User: Let's work through a binder design against a ChrR-like cupin domain-containing protein from bacteria. These are the two starting chains.
Target sequence: MKSLDWISVSMEEVEWKPSRHPGVRYRSLRFDRETGAGAMILDMAPGTSYPAHVHTAGEDVLILDGELIIGSGRHGRGSYIYSPPGSTHAPRTEKGCRMFIVLPGKVEEIDR
Starting binder, an 82-residue minibinder: MKLTEQEFEALEHAFRNEEDFDEYFFWVGSSALRTLLDIAREEGEEELAEALERILNGDRGDAEEKFDAFLEFLRRIRRERQ
Where does the binder sit?

Model: On a patch made of target strands (Tyr26, Ser28, Phe31, Gly36, Gly38, Met40, Leu103) and the loops beside them (Glu15 to Pro22, Arg33 to Thr35, Gly105 to Glu109). The patch has a greasy middle and a largely basic rim that includes Lys17, Arg20 and Arg33. Binder helix 2 supplies most of the contacts, with Trp27 over the middle and acids such as Glu18, Asp20 and Glu23 facing the basic residues. Helix 1 lies along the Lys17 to Pro22 loop. All of this, the structures and the verdicts on binding alike, comes from computer prediction; none of it has been measured.

User: Take F26Y first. What does Phe26 do?

Model: Binder Phe26, on helix 2, lies against target Phe31, Thr35, Gly36 and Lys106, while its backbone hydrogen-bonds with the backbone of Val107. With Tyr there, the variant scores below the starting design, which remains the best design so far. Tyr26 keeps all those contacts and adds a side-chain hydrogen bond to the backbone of Glu34. The contacts don't explain the drop; perhaps the extra hydroxyl costs more than its new bond returns.

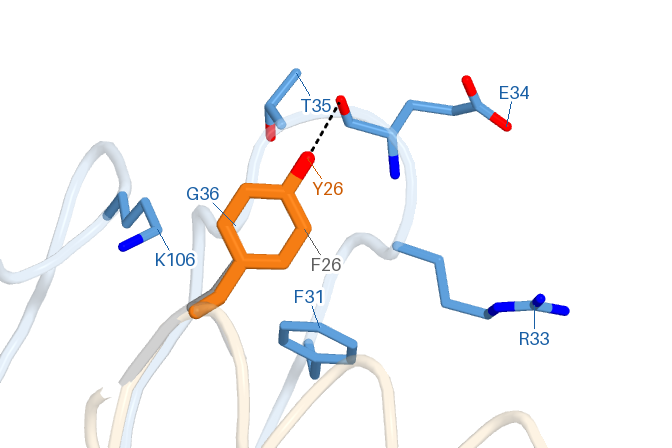
F26Y in close-up, with the old side chain gray, the new one orange and target residues Phe31, Arg33, Glu34, Thr35, Gly36 and Lys106 blue. In every panel, a dashed line is a polar contact in that particular model; some don't hold up in repeat predictions, and the text doesn't count them.

User: What about V28D, S30I and R60D together?

Model: Val28 touches target Ser19, Arg20 and Tyr26. Ser30 uses its backbone to hydrogen-bond Glu109, and the Arg60 side chain bonds to the backbone of Arg33. Predicted affinity decreases with the three edits, so the starting design is still the one to build on. Asp28 gains hydrogen bonds to Ser19 and Arg20 but leaves Tyr26; Ile30 loses its hydrogen bond, and Asp60 reaches nothing steadily. The new polar contacts evidently don't make up for the losses, though the trio can't show which edit hurts.

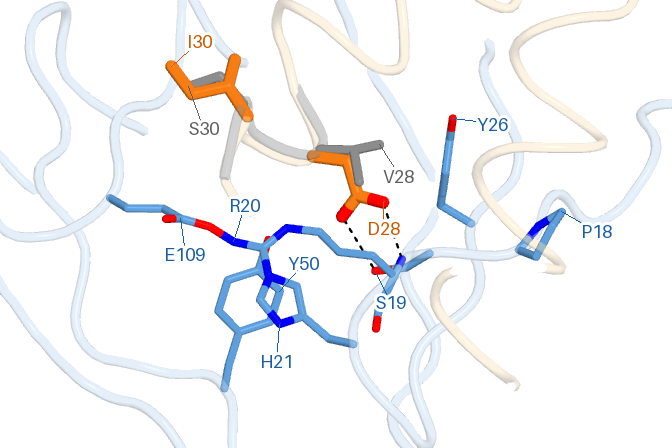
V28D and S30I beside target residues Ser19, Arg20, Tyr26 and Glu109.

User: Next is Y24S. Is Tyr24 even at the interface?

Model: Only at its edge: it has slight contact with target Arg20. Even so, the edit is predicted to destabilize the complex severely, and the model no longer places the binder reliably on the target. The starting design stays in front. So small a contact can't account for so large a loss. One possibility is that the bulky aromatic ring helps hold the binder itself in shape, which Ser could not do.

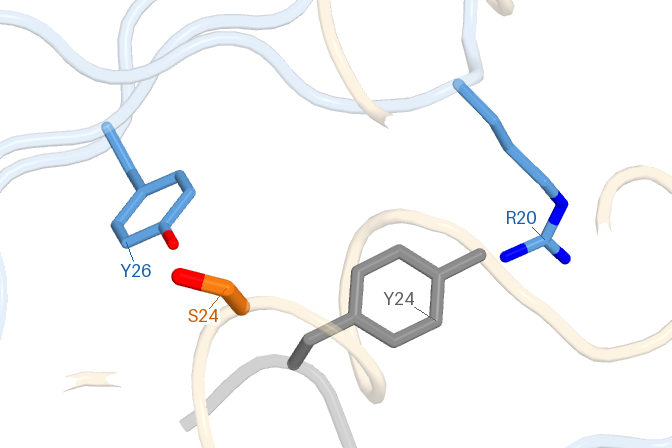
Y24S near target residues Arg20 and Tyr26.

User: And W27M, in the middle of helix 2?

Model: Trp27 covers target Tyr26, Ser28, Phe31, Gly38, Met40 and Leu103, and its side chain hydrogen-bonds to the backbone of Gly36. Computed binding goes down sharply with Met, and the predicted placement becomes unreliable, so nothing is carried forward. Met is hydrophobic too, but it is smaller, has no aromatic ring and cannot form that hydrogen bond, which probably leaves the greasy middle poorly filled.

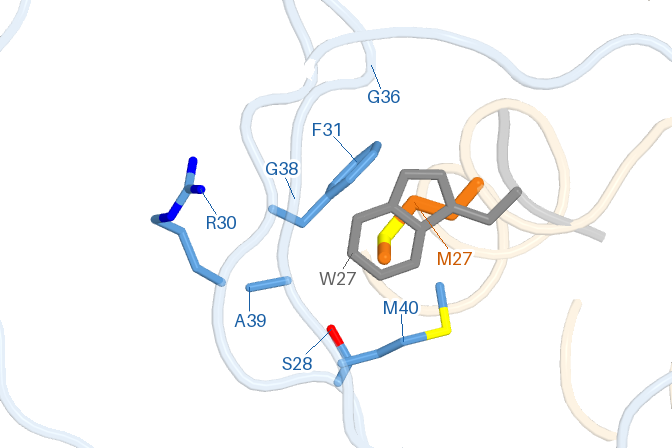
W27M over target residues Ser28, Phe31, Gly36, Gly38 and Met40.

User: Now E18N, S30A and R60L in one variant.

Model: Glu18 forms a salt bridge with target Arg33, Ser30 has its backbone hydrogen bond to Glu109, and Arg60 bonds to the backbone of Arg33. This variant scores far below the best design so far, again without a dependable pose, and the starting design is kept. Asn18 has no charge to offer Arg33, and Leu60 cannot hydrogen-bond through its side chain, so a weaker hold on Arg33 is a reasonable suspicion. The edits came together, so none can be singled out.

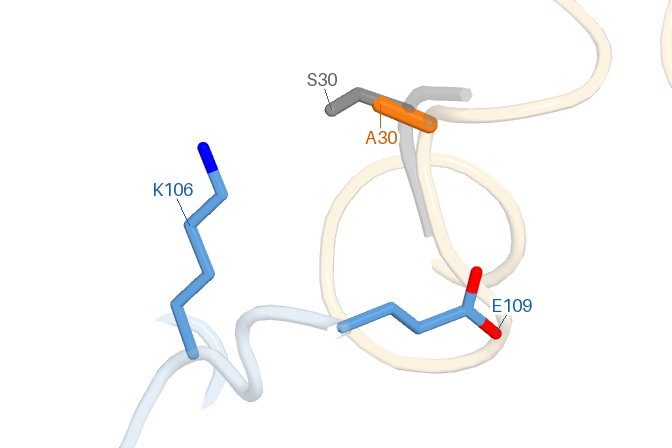
S30A near target residues Lys106 and Glu109.

User: Back to position 28, this time V28Q alone.

Model: Val28 still sits against target Ser19, Arg20 and Tyr26, offering only a hydrophobic side chain. With Gln, predicted affinity increases plainly, and this variant becomes the best design so far. The Gln28 side chain hydrogen-bonds to the backbones of Pro18 and Arg20, its own backbone bonds to Arg20, and it still touches Ser19, though no longer Tyr26. A neutral polar side chain probably suits this exposed loop backbone better than Val does.

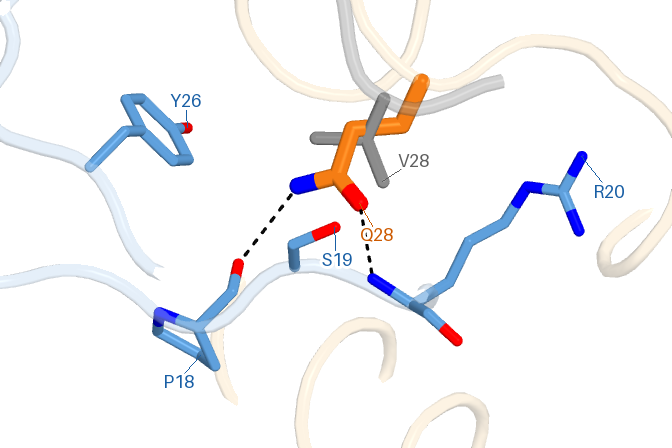
V28Q beside target residues Pro18, Ser19, Arg20 and Tyr26.

User: On that new background, what do Q6N, E19D and F26L do?

Model: Gln6 touches target Arg20, His21 and Pro22; Glu19 has only slight contact with Phe31 and Arg33; Phe26 fills its place by Phe31, Glu34, Thr35, Gly36 and Lys106. The variant scores about level, so the V28Q design stays. Asn6 gives up His21, Asp19 gains a salt bridge with Arg33, and Leu26 keeps much of the hydrophobic contact and the backbone bond to Val107. Gains and losses may cancel, but the trio doesn't separate them.

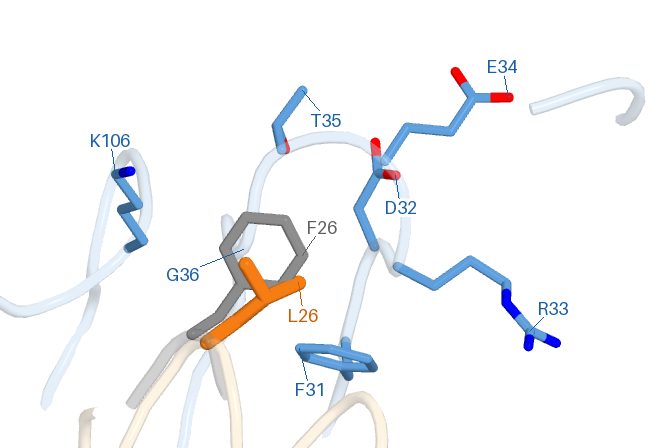
F26L among target residues Phe31, Arg33, Thr35, Gly36 and Lys106.

User: Consider D22Y by itself.

Model: Asp22 lies against target Phe31 and Arg33 and forms a salt bridge with Arg33. Swapping in Tyr leaves computed binding essentially unchanged, and the V28Q design is retained. Tyr22 loses the salt bridge but stays on both residues. Its aromatic ring plausibly makes up for the missing charge by lying against Phe31.

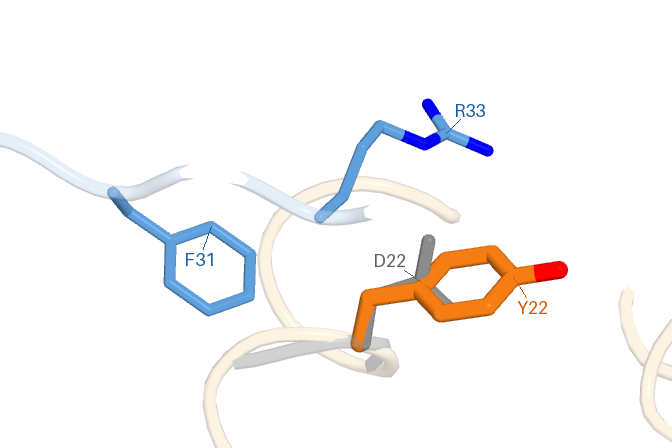
D22Y beside target residues Phe31 and Arg33.

User: Then A10D, Q28V and S31Y?

Model: Ala10 touches target Ser19 and Arg20, Gln28 has its hydrogen bonds to the Pro18 and Arg20 backbones, and Ser31 bonds through its backbone to Glu109. The combination is predicted to destabilize the complex badly, with no trustworthy placement left, and the V28Q design stands. Q28V only restores the starting residue, and the starting design does have a confident pose. The collapse therefore seems to need A10D, S31Y or both, perhaps because Tyr is far bulkier than Ser.

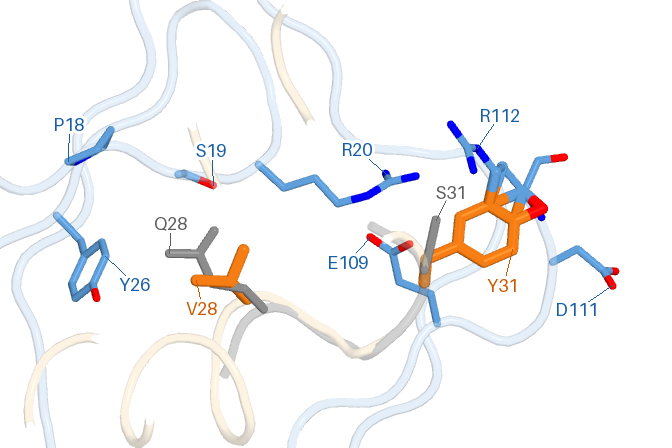
Q28V and S31Y near target residues Ser19, Arg20, Tyr26, Glu109 and Arg112.

User: D22Y again, now with A32K and A51V.

Model: Asp22 has the same contacts with target Phe31 and Arg33, Ala32 has slight contact with Arg20, and Ala51 has no steady contact with the target. This time the variant scores plainly above the best design so far and replaces it. Tyr22 again trades the salt bridge for contact alone. Lys32 lies along Arg20, although its positive charge is close to those of Arg20 and Arg112, and Val51 still touches nothing. Since D22Y alone is neutral, the gain seems to depend on A32K, A51V or the combination; the contacts don't say which.

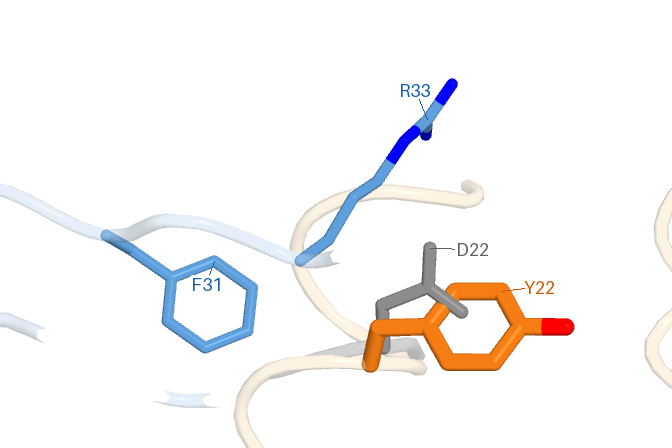
D22Y beside target residues Phe31 and Arg33.

User: From there, H13V?

Model: His13, on helix 1, rests against target Lys17 and Pro18. Predicted affinity hardly moves, so the D22Y, A32K, A51V design is still the reference. Val13 touches the same two residues, which suggests that hydrophobic contact is enough here and that the His ring isn't specially needed.

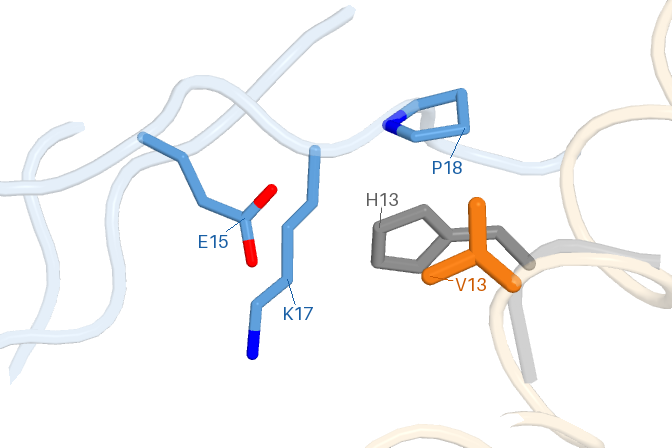
H13V near target residues Glu15, Lys17 and Pro18.

User: And Q6T, also on helix 1?

Model: The Gln6 side chain hydrogen-bonds to the backbone of target Ser19 and touches Arg20 and Pro22. The variant comes out level with the best design so far, which is kept. Thr6 still meets Arg20 and Pro22, but the shorter side chain loses the bond to Ser19. That bond appears to add little to the predicted binding.

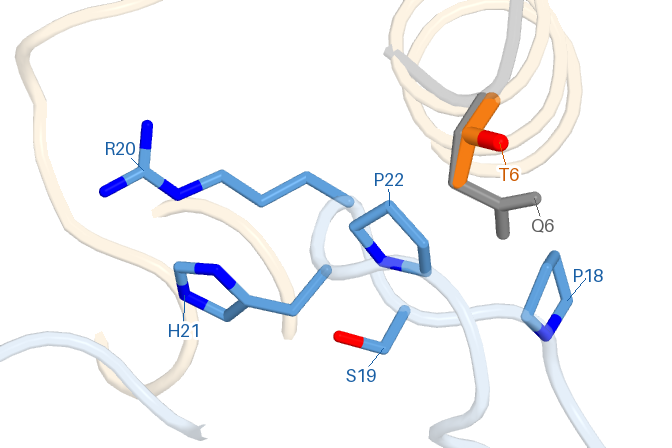
Q6T beside target residues Ser19, Arg20 and Pro22.

User: Does F26Y behave the same way on this background?

Model: Phe26 now touches target Arg33 as well as Phe31, Thr35, Gly36 and Lys106, with its backbone still paired to Val107. Here the edit makes no real difference to computed binding, whereas in the starting design it lowered it. Phe stays. Tyr26 keeps every contact and again bonds to the backbone of Glu34. The contacts look much alike in both backgrounds, so they don't explain why the penalty disappears.

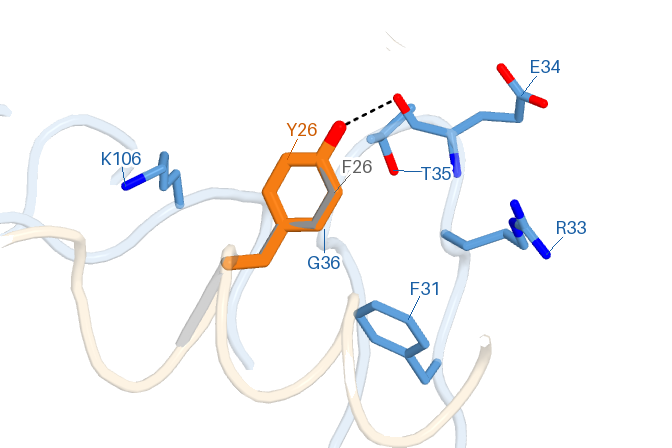
F26Y among target residues Phe31, Arg33, Glu34, Thr35, Gly36 and Lys106.

User: Try E9T, H13D and F25H together.

Model: Glu9 touches target Pro18, His13 touches Lys17 and Pro18, and Phe25 lies on Lys106 with a backbone hydrogen bond to it. The variant scores far below the best design so far, which is unchanged. Thr9 keeps Pro18, Asp13 keeps Pro18 but leaves Lys17, and His25 retains only a trace of contact with Lys106. Replacing hydrophobic Phe25 with a more polar ring may contribute, but the edits aren't separated, and these modest losses don't fully explain so large a fall.

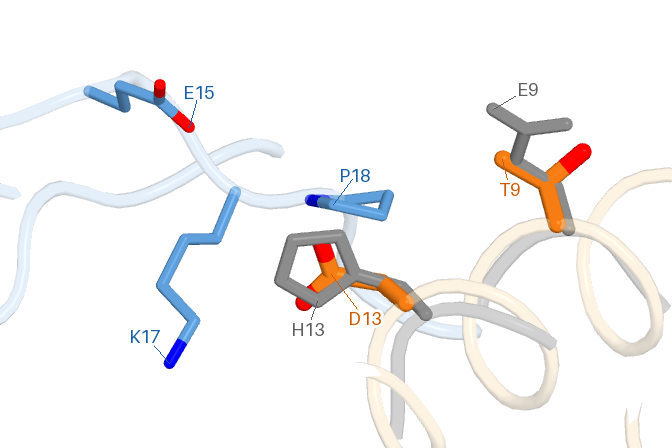
E9T and H13D near target residues Glu15, Lys17 and Pro18.

User: What about E19N?

Model: Glu19 sits against target Phe31. With Asn, the prediction stays where it was, and Glu is kept. Asn19 has only faint contact with Lys17, Phe31 and Arg33. Losing the negative charge costs nothing noticeable, probably because Glu19 makes no salt bridge in this design.

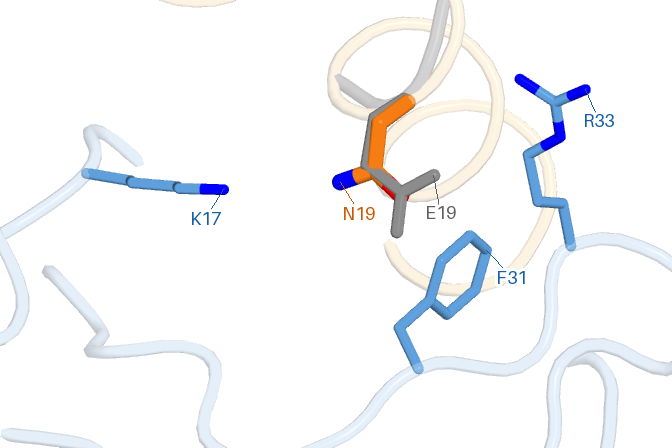
E19N near target residues Lys17, Phe31 and Arg33.

User: Now A10R, D20P and E23L.

Model: Ala10 touches target Arg20. Asp20 forms a salt bridge with Lys17, though it also lies near the like-charged Glu15. Glu23 has a salt bridge with Lys17, hydrogen bonds to Tyr26 and Ser28, and contact with Phe31. Computed binding goes down steeply, the pose is no longer dependable, and the best design so far holds. Neither Pro20 nor Leu23 can replace the lost charges facing Lys17, a likely part of the problem, while Arg10 would bring positive charge towards Arg20. The shares can't be divided.

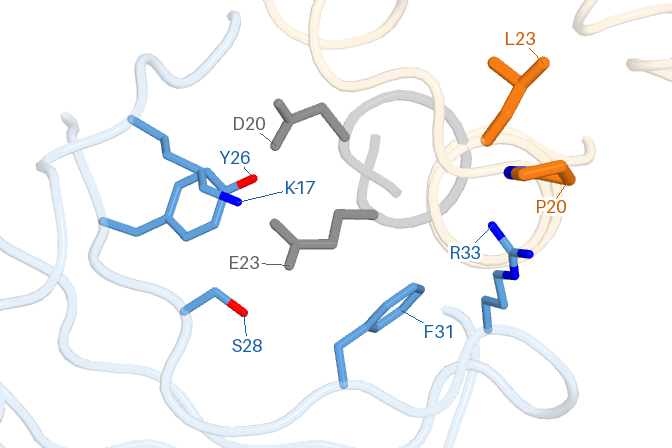
E23L and D20P, laid onto the earlier design's pose, with target residues Lys17, Tyr26, Ser28, Phe31 and Arg33.

User: And E19D, F26Y and R60F?

Model: Glu19 touches target Phe31, Phe26 has its usual hydrophobic contacts and backbone pairing with Val107, and Arg60 bonds to the backbone of Arg33. The trio scores about even with the best design so far, so nothing changes. Asp19 forms a salt bridge with Arg33, Tyr26 bonds to the backbone of Glu34, and Phe60 has no steady contact. The new polar contacts may simply offset the lost one.

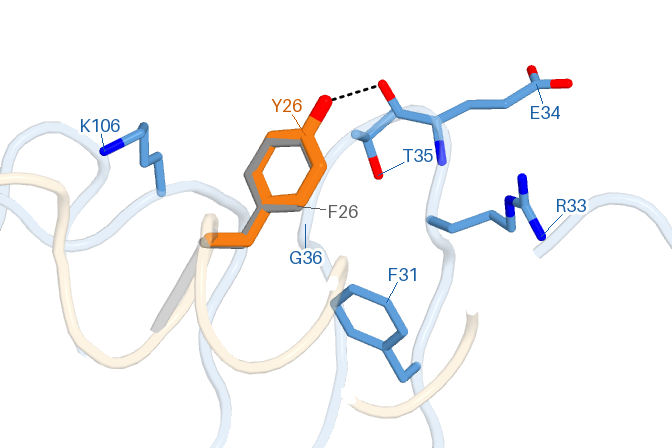
F26Y among target residues Phe31, Arg33, Glu34, Thr35, Gly36 and Lys106.

User: W27V puts another residue in the central position.

Model: Trp27 covers target Tyr26, Phe31, Gly38, Met40 and Leu103, and bonds to the backbone of Gly36. Val is predicted to destabilize the complex greatly, so Trp stays. Val27 reaches only Met40, and neighbouring Glu19 and Tyr22 lose their contact with Phe31. Val is probably just too small to fill the space.

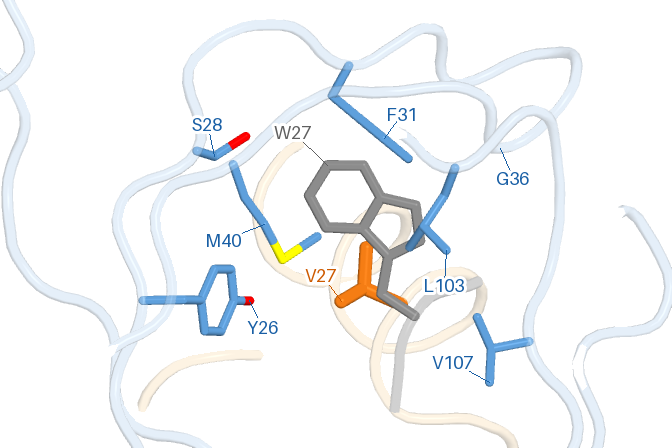
W27V over target residues Tyr26, Phe31, Gly36, Met40 and Leu103.

User: Last, E23W, Y24Q and S30E.

Model: Glu23 has its salt bridge with target Lys17, its hydrogen bonds to Tyr26 and Ser28, and its contact with Phe31. Tyr24 has slight contact with Arg20, and Ser30 with Lys106 and Glu109. The variant scores far below the best design so far, and the binder's placement is again unreliable. Trp23 cannot replace the acid's salt bridge, and Glu30 would put negative charge near Glu109. Either could matter, as could the loss of Tyr24; the trio doesn't tell them apart.

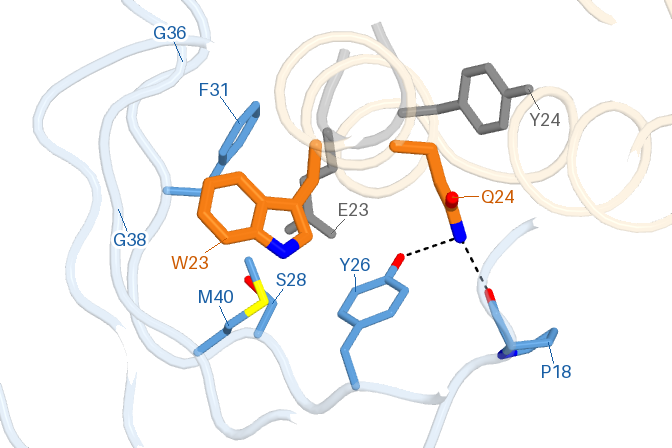
E23W and Y24Q near target residues Tyr26, Ser28, Phe31, Gly36 and Met40.

User: Which design finishes on top?

Model: The one carrying V28Q, D22Y, A32K and A51V. It scores far above the starting design, and its predicted interface is confident.
Final binder sequence: MKLTEQEFEALEHAFRNEEDFYEYFFWQGSSKLRTLLDIAREEGEEELAEVLERILNGDRGDAEEKFDAFLEFLRRIRRERQ

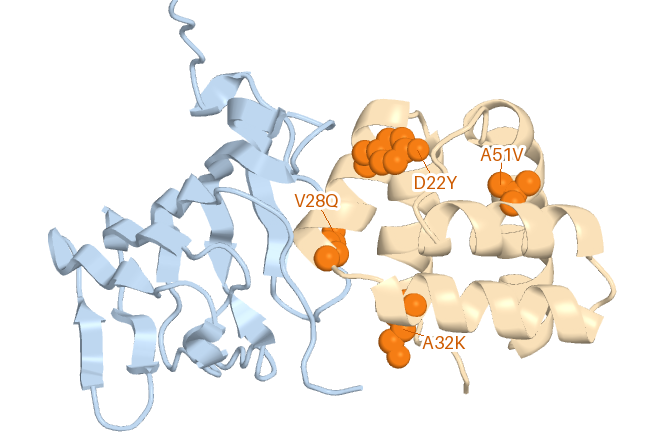
The whole final complex, with the target pale blue, the binder pale orange and the side chains that differ from the start shown as orange spheres.

User: So what does this target want from a binder?

Model: The predictions favor a large aromatic at the centre: Trp27, over target Tyr26, Phe31, Gly38, Met40 and Leu103. Both smaller hydrophobic residues tried there, Met and Val, fail badly. Beside it, position 26 wants a sizeable hydrophobic side chain. Phe is the safe choice; Tyr costs affinity in the starting design but not later, and Leu is tolerated in a combination.

Position 28 favors neutral, polar Gln, which can bond to the loop backbone at Pro18 and Arg20. Val is predicted to be weaker there, and Asp appears only in a losing trio. At position 22, Tyr on Phe31 and Arg33 does as well as Asp, and it belongs to the improved trio with Lys32 and Val51, whose separate effects are unknown.

Around the rim, it seems wise to keep the acids at 18, 20 and 23 facing Arg33 and Lys17. Every variant that removes one falls sharply, though always alongside other edits. Tyr24 is also worth keeping, despite its small contact with the target. Positions 6, 13 and 19 look more forgiving: Thr6, Val13 and Asn19 each leave the prediction level. The Arg60 hydrogen bond also seems dispensable, since Phe60 is tolerated in a combination.

The main things to avoid are shrinking the central Trp and giving up the acids that face the basic rim. An added hydrogen bond or salt bridge is no guarantee of tighter predicted binding either, as Tyr26 and Asp19 show.